# A nanobody against a RelE/ParE family toxin

The target, a type II toxin-antitoxin system RelE/ParE family toxin from Lentilactobacillus kefiri: MEKYELLYTDSFANSLDTFISDWKKLKLSQKKIDQYVQKIFELVHSLEYFSDRFADVTDLYQFDQRTRRILIGRQYAIMYRVDQKSRRVYVGSLVSQTQMNFKF

The starting nanobody: QVQLVETGGGSVQAGDSLTLSCAASERIISNYFLGWYRQVPGKEREPVAALLALSGITNYADSVEGRFTISRDNAKNTMYLRMSSLKPEDTAVYYCAAFDPSSRRSSLSYWGQGTQVTVSS

Backbone model:
Amino acid sequence: MEKYELLYTDSFANSLDTFISDWKKLKLSQKKIDQYVQKIFELVHSLEYFSDRFADVTDLYQFDQRTRRILIGRQYAIMYRVDQKSRRVYVGSLVSQTQMNFKF
Amino acid sequence: QVQLVETGGGSVQAGDSLTLSCAASERIISNYFLGWYRQVPGKEREPVAALLALSGITNYADSVEGRFTISRDNAKNTMYLRMSSLKPEDTAVYYCAAFDPSSRRSSLSYWGQGTQVTVSS
């Protein structure tokens, strides 16, 4: 496999900020919040070389473009898309696993 | 600063096994994203195996899955690549790498100098 460039979308940045804010409102410790963020970035960084390893959820969520999903425990997921021609990975929204309607 | 040193390379016959070691100079990196990469002269460096310590996931290149195993011994601060059923196509310089997942950088942060593996038919 060849190295892919990671591109972070506004959806990823905004959803991450929202989840961090919500975790603070729920009184999670800064240590626990940091652990979640570290795990998120560990998974996202693995996509530079292993972008084809996570489930294709295009049909599951009825996306109009091929979309893959990284599960984070039982509660969260990260959406991403791969452009093989340009060797780019677009990192989309961080979402709750129970969420049915969301933007990439 | 983390320094990584690969050992265990050498020349073997097709079908043999070989284990590479990657010793780290710092003990504080037990949470790092760890990987093995290889390079044939004139080609791009390619991934072989990754260990996502925080997520508990291992990933392998298709060409080595079922034959190679990445592992770590945290007490020794050492990563391993056990290679079995070696093929001539596995001939390359093997590099270990480590990335601090708390870093905002999107690339691996630390690389070893490499160790040569040569597999004869």

The site centered on a target helix bearing Gln38, Glu42, Leu43, His45, Ser46 and Tyr49, followed by a loop bearing Phe50 and Arg53. The binder's CDR2 hydrogen-bonded to target Glu42, its CDR3 lay along the helix, and its framework met target Tyr49, Phe50 and Arg53.

All structures and binding outcomes here were computed, not measured. Numbering runs sequentially along each chain, without an antibody scheme. Each candidate mutated the incumbent, the best binder so far.

## 1. F33L+R105T

Phe33 in CDR1 rested on target Ser46, while Arg105 in CDR3 had no stable partner. Next to the starting design, this candidate was predicted to bind better, and it became the incumbent. Leu33 packed against target His45, which Thr105 grazed. Smaller side chains may have fitted the helix more comfortably, though neither mutation could be credited alone.

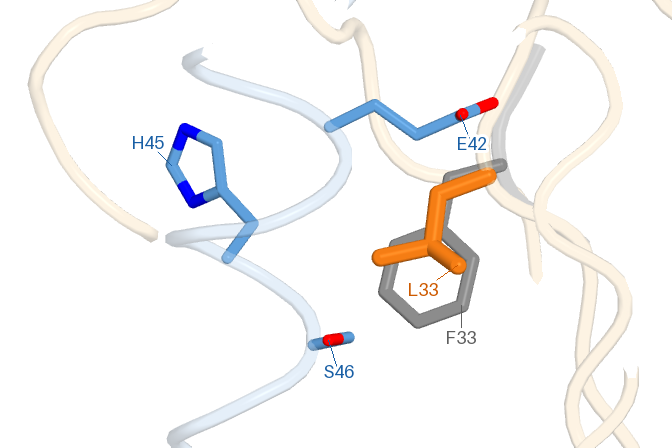
F33L near target Glu42, His45 and Ser46, with the old side chain gray, the new one orange and target residues blue. Only one of the repeated predictions is pictured each time, with dashes for its possible hydrogen bonds; only those that persist from model to model count as bonds in the text.

## 2. L54K+T105R

Leu54 in CDR2 lay against target Gln38, Lys39 and Glu42, its backbone hydrogen-bonding to Glu42; Thr105 brushed target His45. In this model, the pair appeared to leave the binder far worse at binding and was discarded. No reliable pose emerged. Placing a positive charge beside target Lys39 may have contributed.

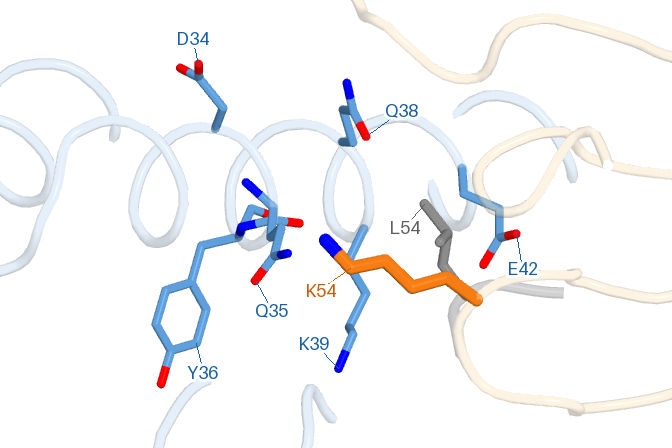
L54K, overlaid on the incumbent's pose, near target Gln38, Lys39 and Glu42.

## 3. I57V+P101F

Ile57 in CDR2 skimmed target Leu43 and Phe54, and Pro101 in CDR3 sat against target Gln38 and Glu42. The candidate's predicted grip was far looser than before, so the incumbent stayed. The complex was left uncertain. Proline restrains a loop, and phenylalanine could have both relaxed CDR3 and crowded the helix.

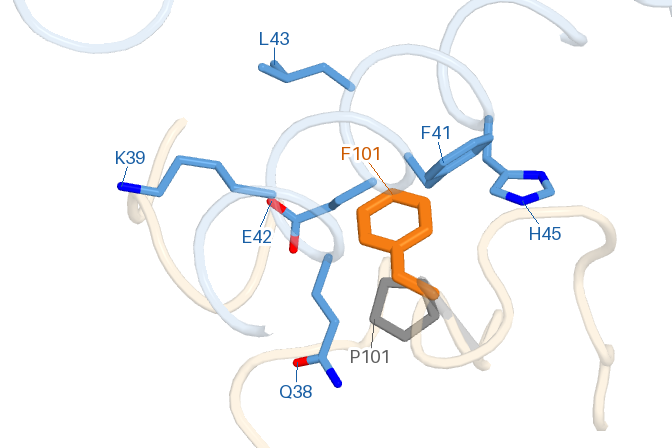
P101F, overlaid on the incumbent's pose, near target Gln38, Phe41, Glu42 and His45.

## 4. L33A+S103T

Leu33 contacted target His45, and Ser103 in CDR3 lightly touched target Phe41 and His45. Applied to the incumbent, these mutations favored predicted binding and were kept. Ala33 just reached target Glu42, while Thr103 had no lasting contact. The contacts did not explain the gain, although position 33 had again shrunk.

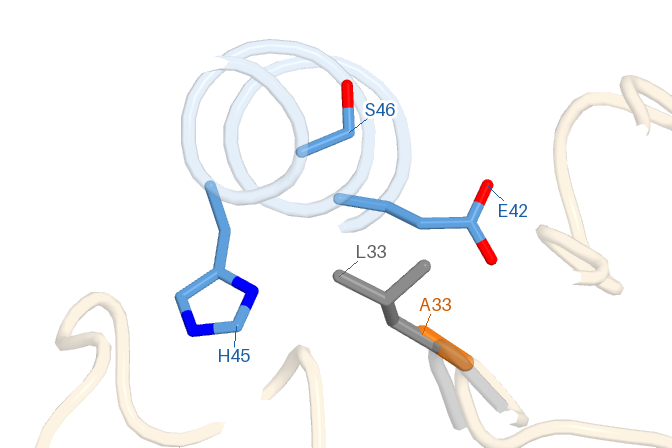
L33A near target Glu42, His45 and Ser46.

## 5. S102N

Ser102 in CDR3 packed against target Gln38. Introduced into this binder, S102N was a setback for predicted binding and was dropped. Yet Asn102 hydrogen-bonded to target Gln38, and binder Asn59 gained contact with target Arg53. The cause was unclear, but a new hydrogen bond need not repay the cost of taking polar groups out of water.

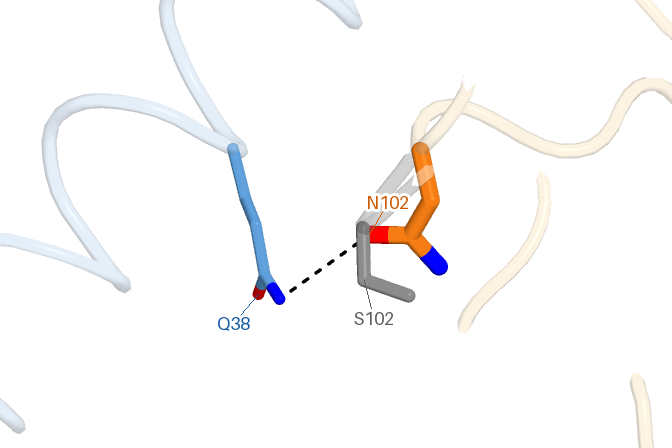
S102N beside target Gln38.

## 6. L52G+F99L

Leu52 in CDR2 covered target Glu42 and Ser46; Phe99 in CDR3 by then had no consistent partner. Together, the mutations sharply lowered predicted affinity and were rejected. The model found no convincing arrangement. Glycine probably removed central packing and loosened the loop holding target Glu42, though F99L may have shared the blame.

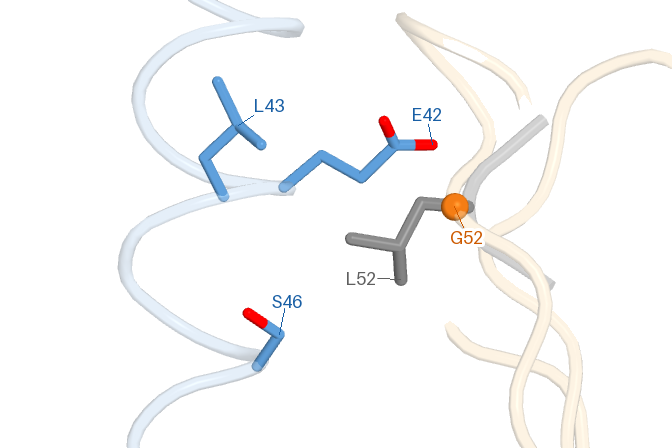
L52G, overlaid on the incumbent's pose, near target Glu42, Leu43 and Ser46.

## 7. A50G+A53Y+I57V

In CDR2, Ala50 touched target Phe50, the Ala53 backbone hydrogen-bonded to target Glu42, and Ile57 grazed target Leu43 and Phe54. Next to the incumbent, this candidate was predicted to bind far worse and was set aside. Its placement was unresolved. Tyrosine may have been too large at 53, while the other mutations trimmed hydrophobic surface.

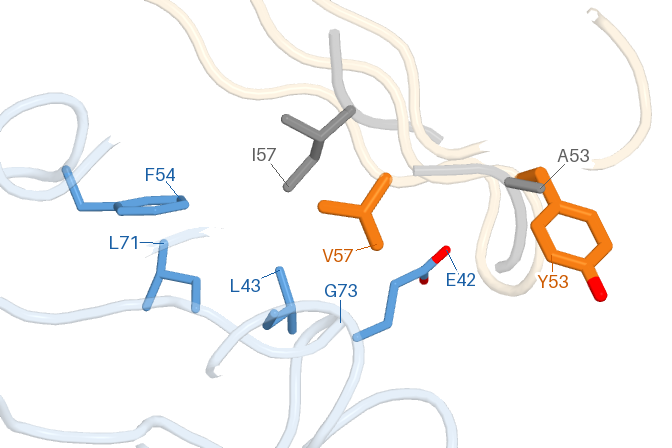
A53Y and I57V near target Glu42, Leu43 and Phe54.

## 8. L54Y+S102H

Leu54 packed against target Gln38 and Glu42, with a backbone bond to the latter; Ser102 also met target Gln38. In this model, the pair appeared to leave the binder much poorer at binding, and the incumbent stood. No trustworthy pose resulted. Rings converging on target Gln38 may have overfilled the space.

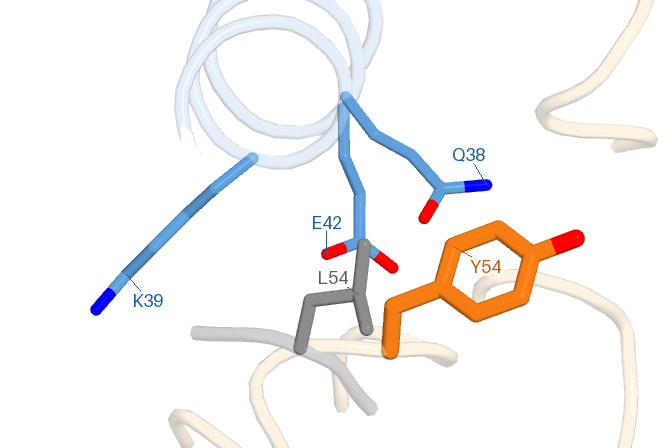
L54Y near target Gln38, Lys39 and Glu42.

## 9. L54R+I57L+S106E

Leu54 held target Gln38 and Glu42, and Ile57 brushed target Leu43 and Phe54. Ser106 in CDR3 contacted target His45 and hydrogen-bonded to target Glu48. The candidate's modelled grip was much looser, and it went no further. Without a dependable pose, like charges were plausible suspects: Arg54 near target Lys39, and Glu106 near target Glu48.

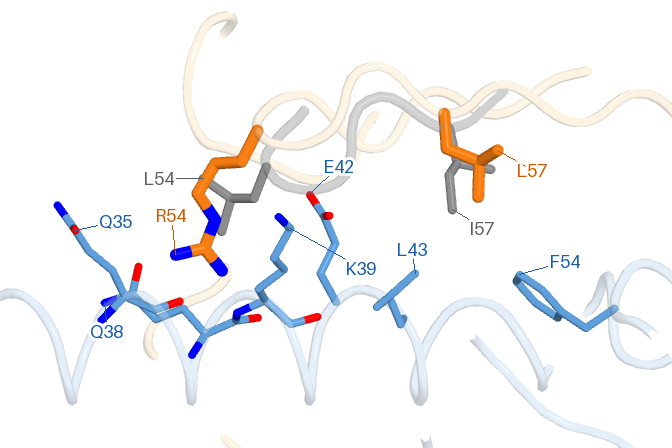
I57L and L54R, overlaid on the incumbent's pose, near target Lys39, Glu42, Leu43 and Phe54.

## 10. N59T+R104Y

Asn59 in CDR2 lay on target Phe50, and Arg104 in CDR3 on target Phe41. Applied to the incumbent, the pair strongly disfavored predicted binding and was not retained. The complex was poorly defined. Arginine's flexible chain and flat, charged tip can suit an aromatic face in ways tyrosine perhaps could not, but N59T was not tested separately.

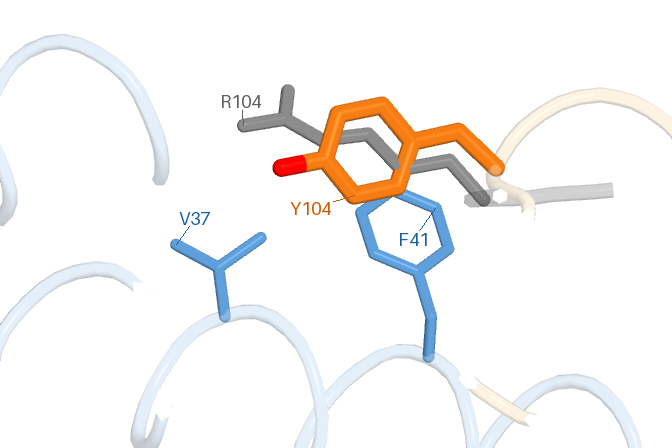
R104Y near target Val37 and Phe41.

## 11. F99L+R104T+S106D

Phe99 lacked a steady partner, Arg104 leaned on target Phe41, and Ser106 met target His45 and hydrogen-bonded to target Glu48. Introduced together, these mutations were a major setback for predicted binding and were abandoned. No credible pose was found. Threonine may have fallen short of target Phe41, and aspartate may have repelled target Glu48.

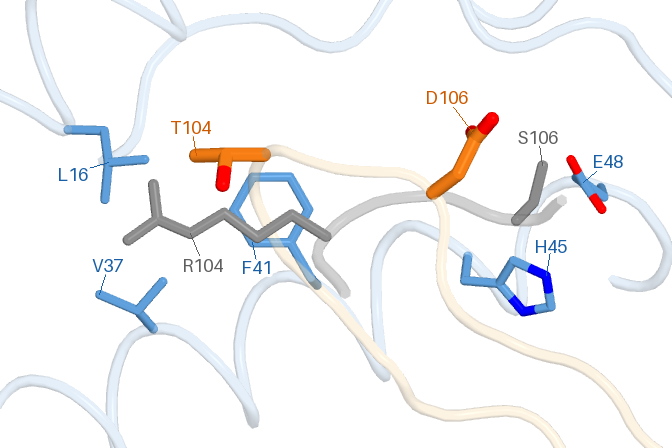
S106D and R104T, overlaid on the incumbent's pose, near target Phe41, His45 and Glu48.

## 12. A53D

Ala53 hydrogen-bonded to target Glu42 through its backbone. This mutation alone greatly lowered predicted affinity, so alanine stayed. The binder had no well-defined position. Aspartate probably brought a negative charge too close to the very carboxylate that CDR2 held.

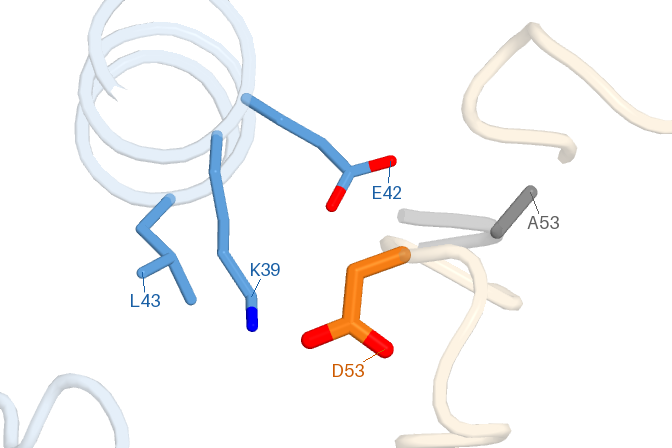
A53D, overlaid on the incumbent's pose, near target Lys39, Glu42 and Leu43.

## 13. S106W

Ser106 sat against target His45 and Glu48, hydrogen-bonding to the latter. Next to the incumbent, the S106W candidate was predicted to bind far worse and was discarded. Its pose was uncertain. A broad, rigid indole may not have fitted this polar stretch of helix.

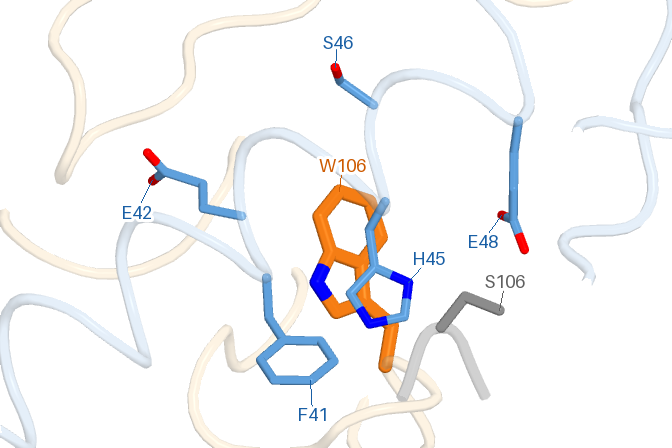
S106W near target Phe41, His45 and Glu48.

## 14. N59M+T105R+S106K

Asn59 touched target Phe50, Thr105 skimmed target His45, and Ser106 contacted target His45 and bonded to target Glu48. In this model, the combination appeared to leave the binder better at binding, and it became the incumbent.

Met59 spread across target Phe50, Arg53 and Phe54, as suits a flexible hydrophobic chain. The restored Arg105 packed on target Tyr8 and made a backbone hydrogen bond with it. Lys106 only grazed target His45, losing the Glu48 bond. Elsewhere, binder Arg104 gained a backbone hydrogen bond with target His45 and binder Ser107 packed against that histidine, while binder Ser102 left target Gln38. Broader packing and a resettled CDR3 probably helped, though no mutation was isolated. Arginine's acceptance at 105 also cast suspicion on L54K in candidate 2.

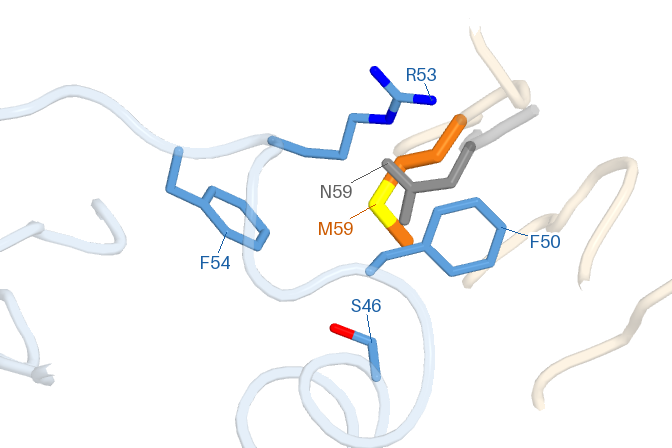
N59M near target Phe50, Arg53 and Phe54.

## 15. L54G+R105Y

Leu54 still packed on target Gln38 and Glu42 and bonded to Glu42 through its backbone; Arg105 engaged target Tyr8. The candidate's predicted grip was far looser than before, leaving the incumbent in place. No pose was convincing. Glycine presumably gave up leucine's packing, and tyrosine may have disturbed the contact with target Tyr8.

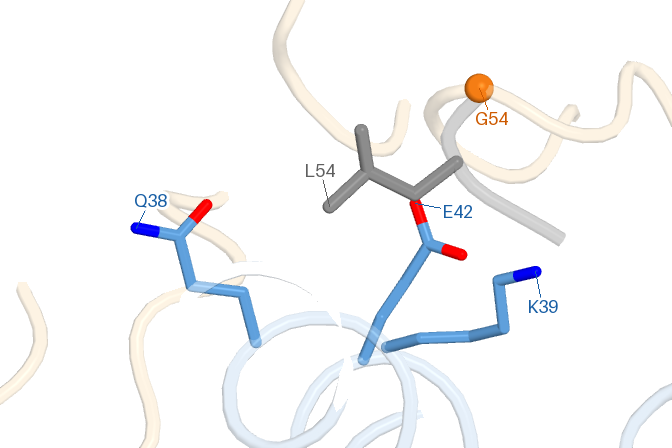
L54G, overlaid on the incumbent's pose, near target Gln38, Lys39 and Glu42.

## 16. A53S

Ala53 contributed its backbone hydrogen bond to target Glu42. Applied to the incumbent, A53S favored predicted binding and was kept. Ser53 preserved that bond, and binder framework residue Trp111 gained contact with target Tyr49. Unlike aspartate or tyrosine, serine was both small and neutral, which may explain why it fitted; the local contacts did not explain the improvement.

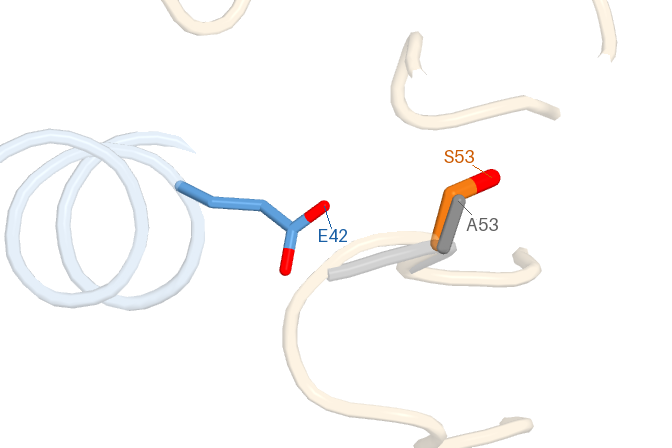
A53S beside target Glu42.

## What this target wants

Candidate 16 was the best overall, predicted to bind far better than the start, with a confidently modelled interface. Its net mutations were F33A+A53S+N59M+S103T+S106K.

Its sequence: QVQLVETGGGSVQAGDSLTLSCAASERIISNYALGWYRQVPGKEREPVAALLSLSGITMYADSVEGRFTISRDNAKNTMYLRMSSLKPEDTAVYYCAAFDPSTRRKSLSYWGQGTQVTVSS

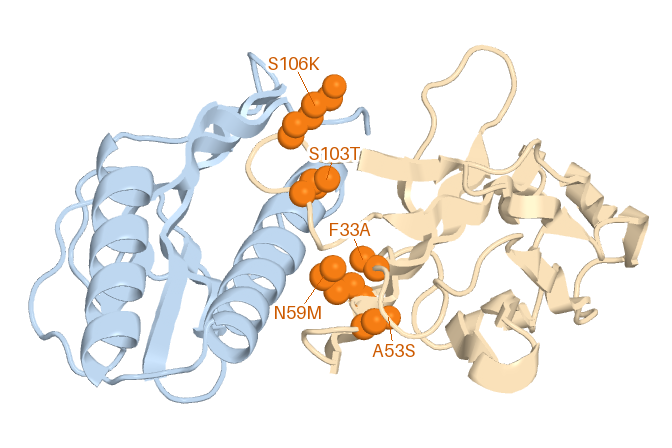
The whole final complex, with the target pale blue, the binder pale orange and side chains that differ from the start as orange spheres.

The predictions favored a CDR2 that held target Glu42 through the backbone at 53 to 55 and the Ser55 side chain. Position 53 preferred a small, neutral residue, with leucines packing at 52 and 54. Every candidate replacing either leucine fared far worse, although all carried other mutations.

Around the target's aromatic residues, the favored design placed Met59 on Phe50 and Phe54, and its own Tyr37, Pro47, Phe99 and Trp111 on Tyr49. In CDR3, Arg104 lay on target Val37 and Phe41, Arg105 met target Tyr8, and Ser107 bonded to target Glu48. A small residue at 33 accompanied predicted gains.

The predictions argued most directly against aspartate at 53, tryptophan at 106 and asparagine at 102. On weaker evidence from combined mutations, they also disfavored acids near target Glu48, positive charge near target Lys39, glycines in CDR2, and new rings at binder positions 53, 54, 101, 102, 104 and 105.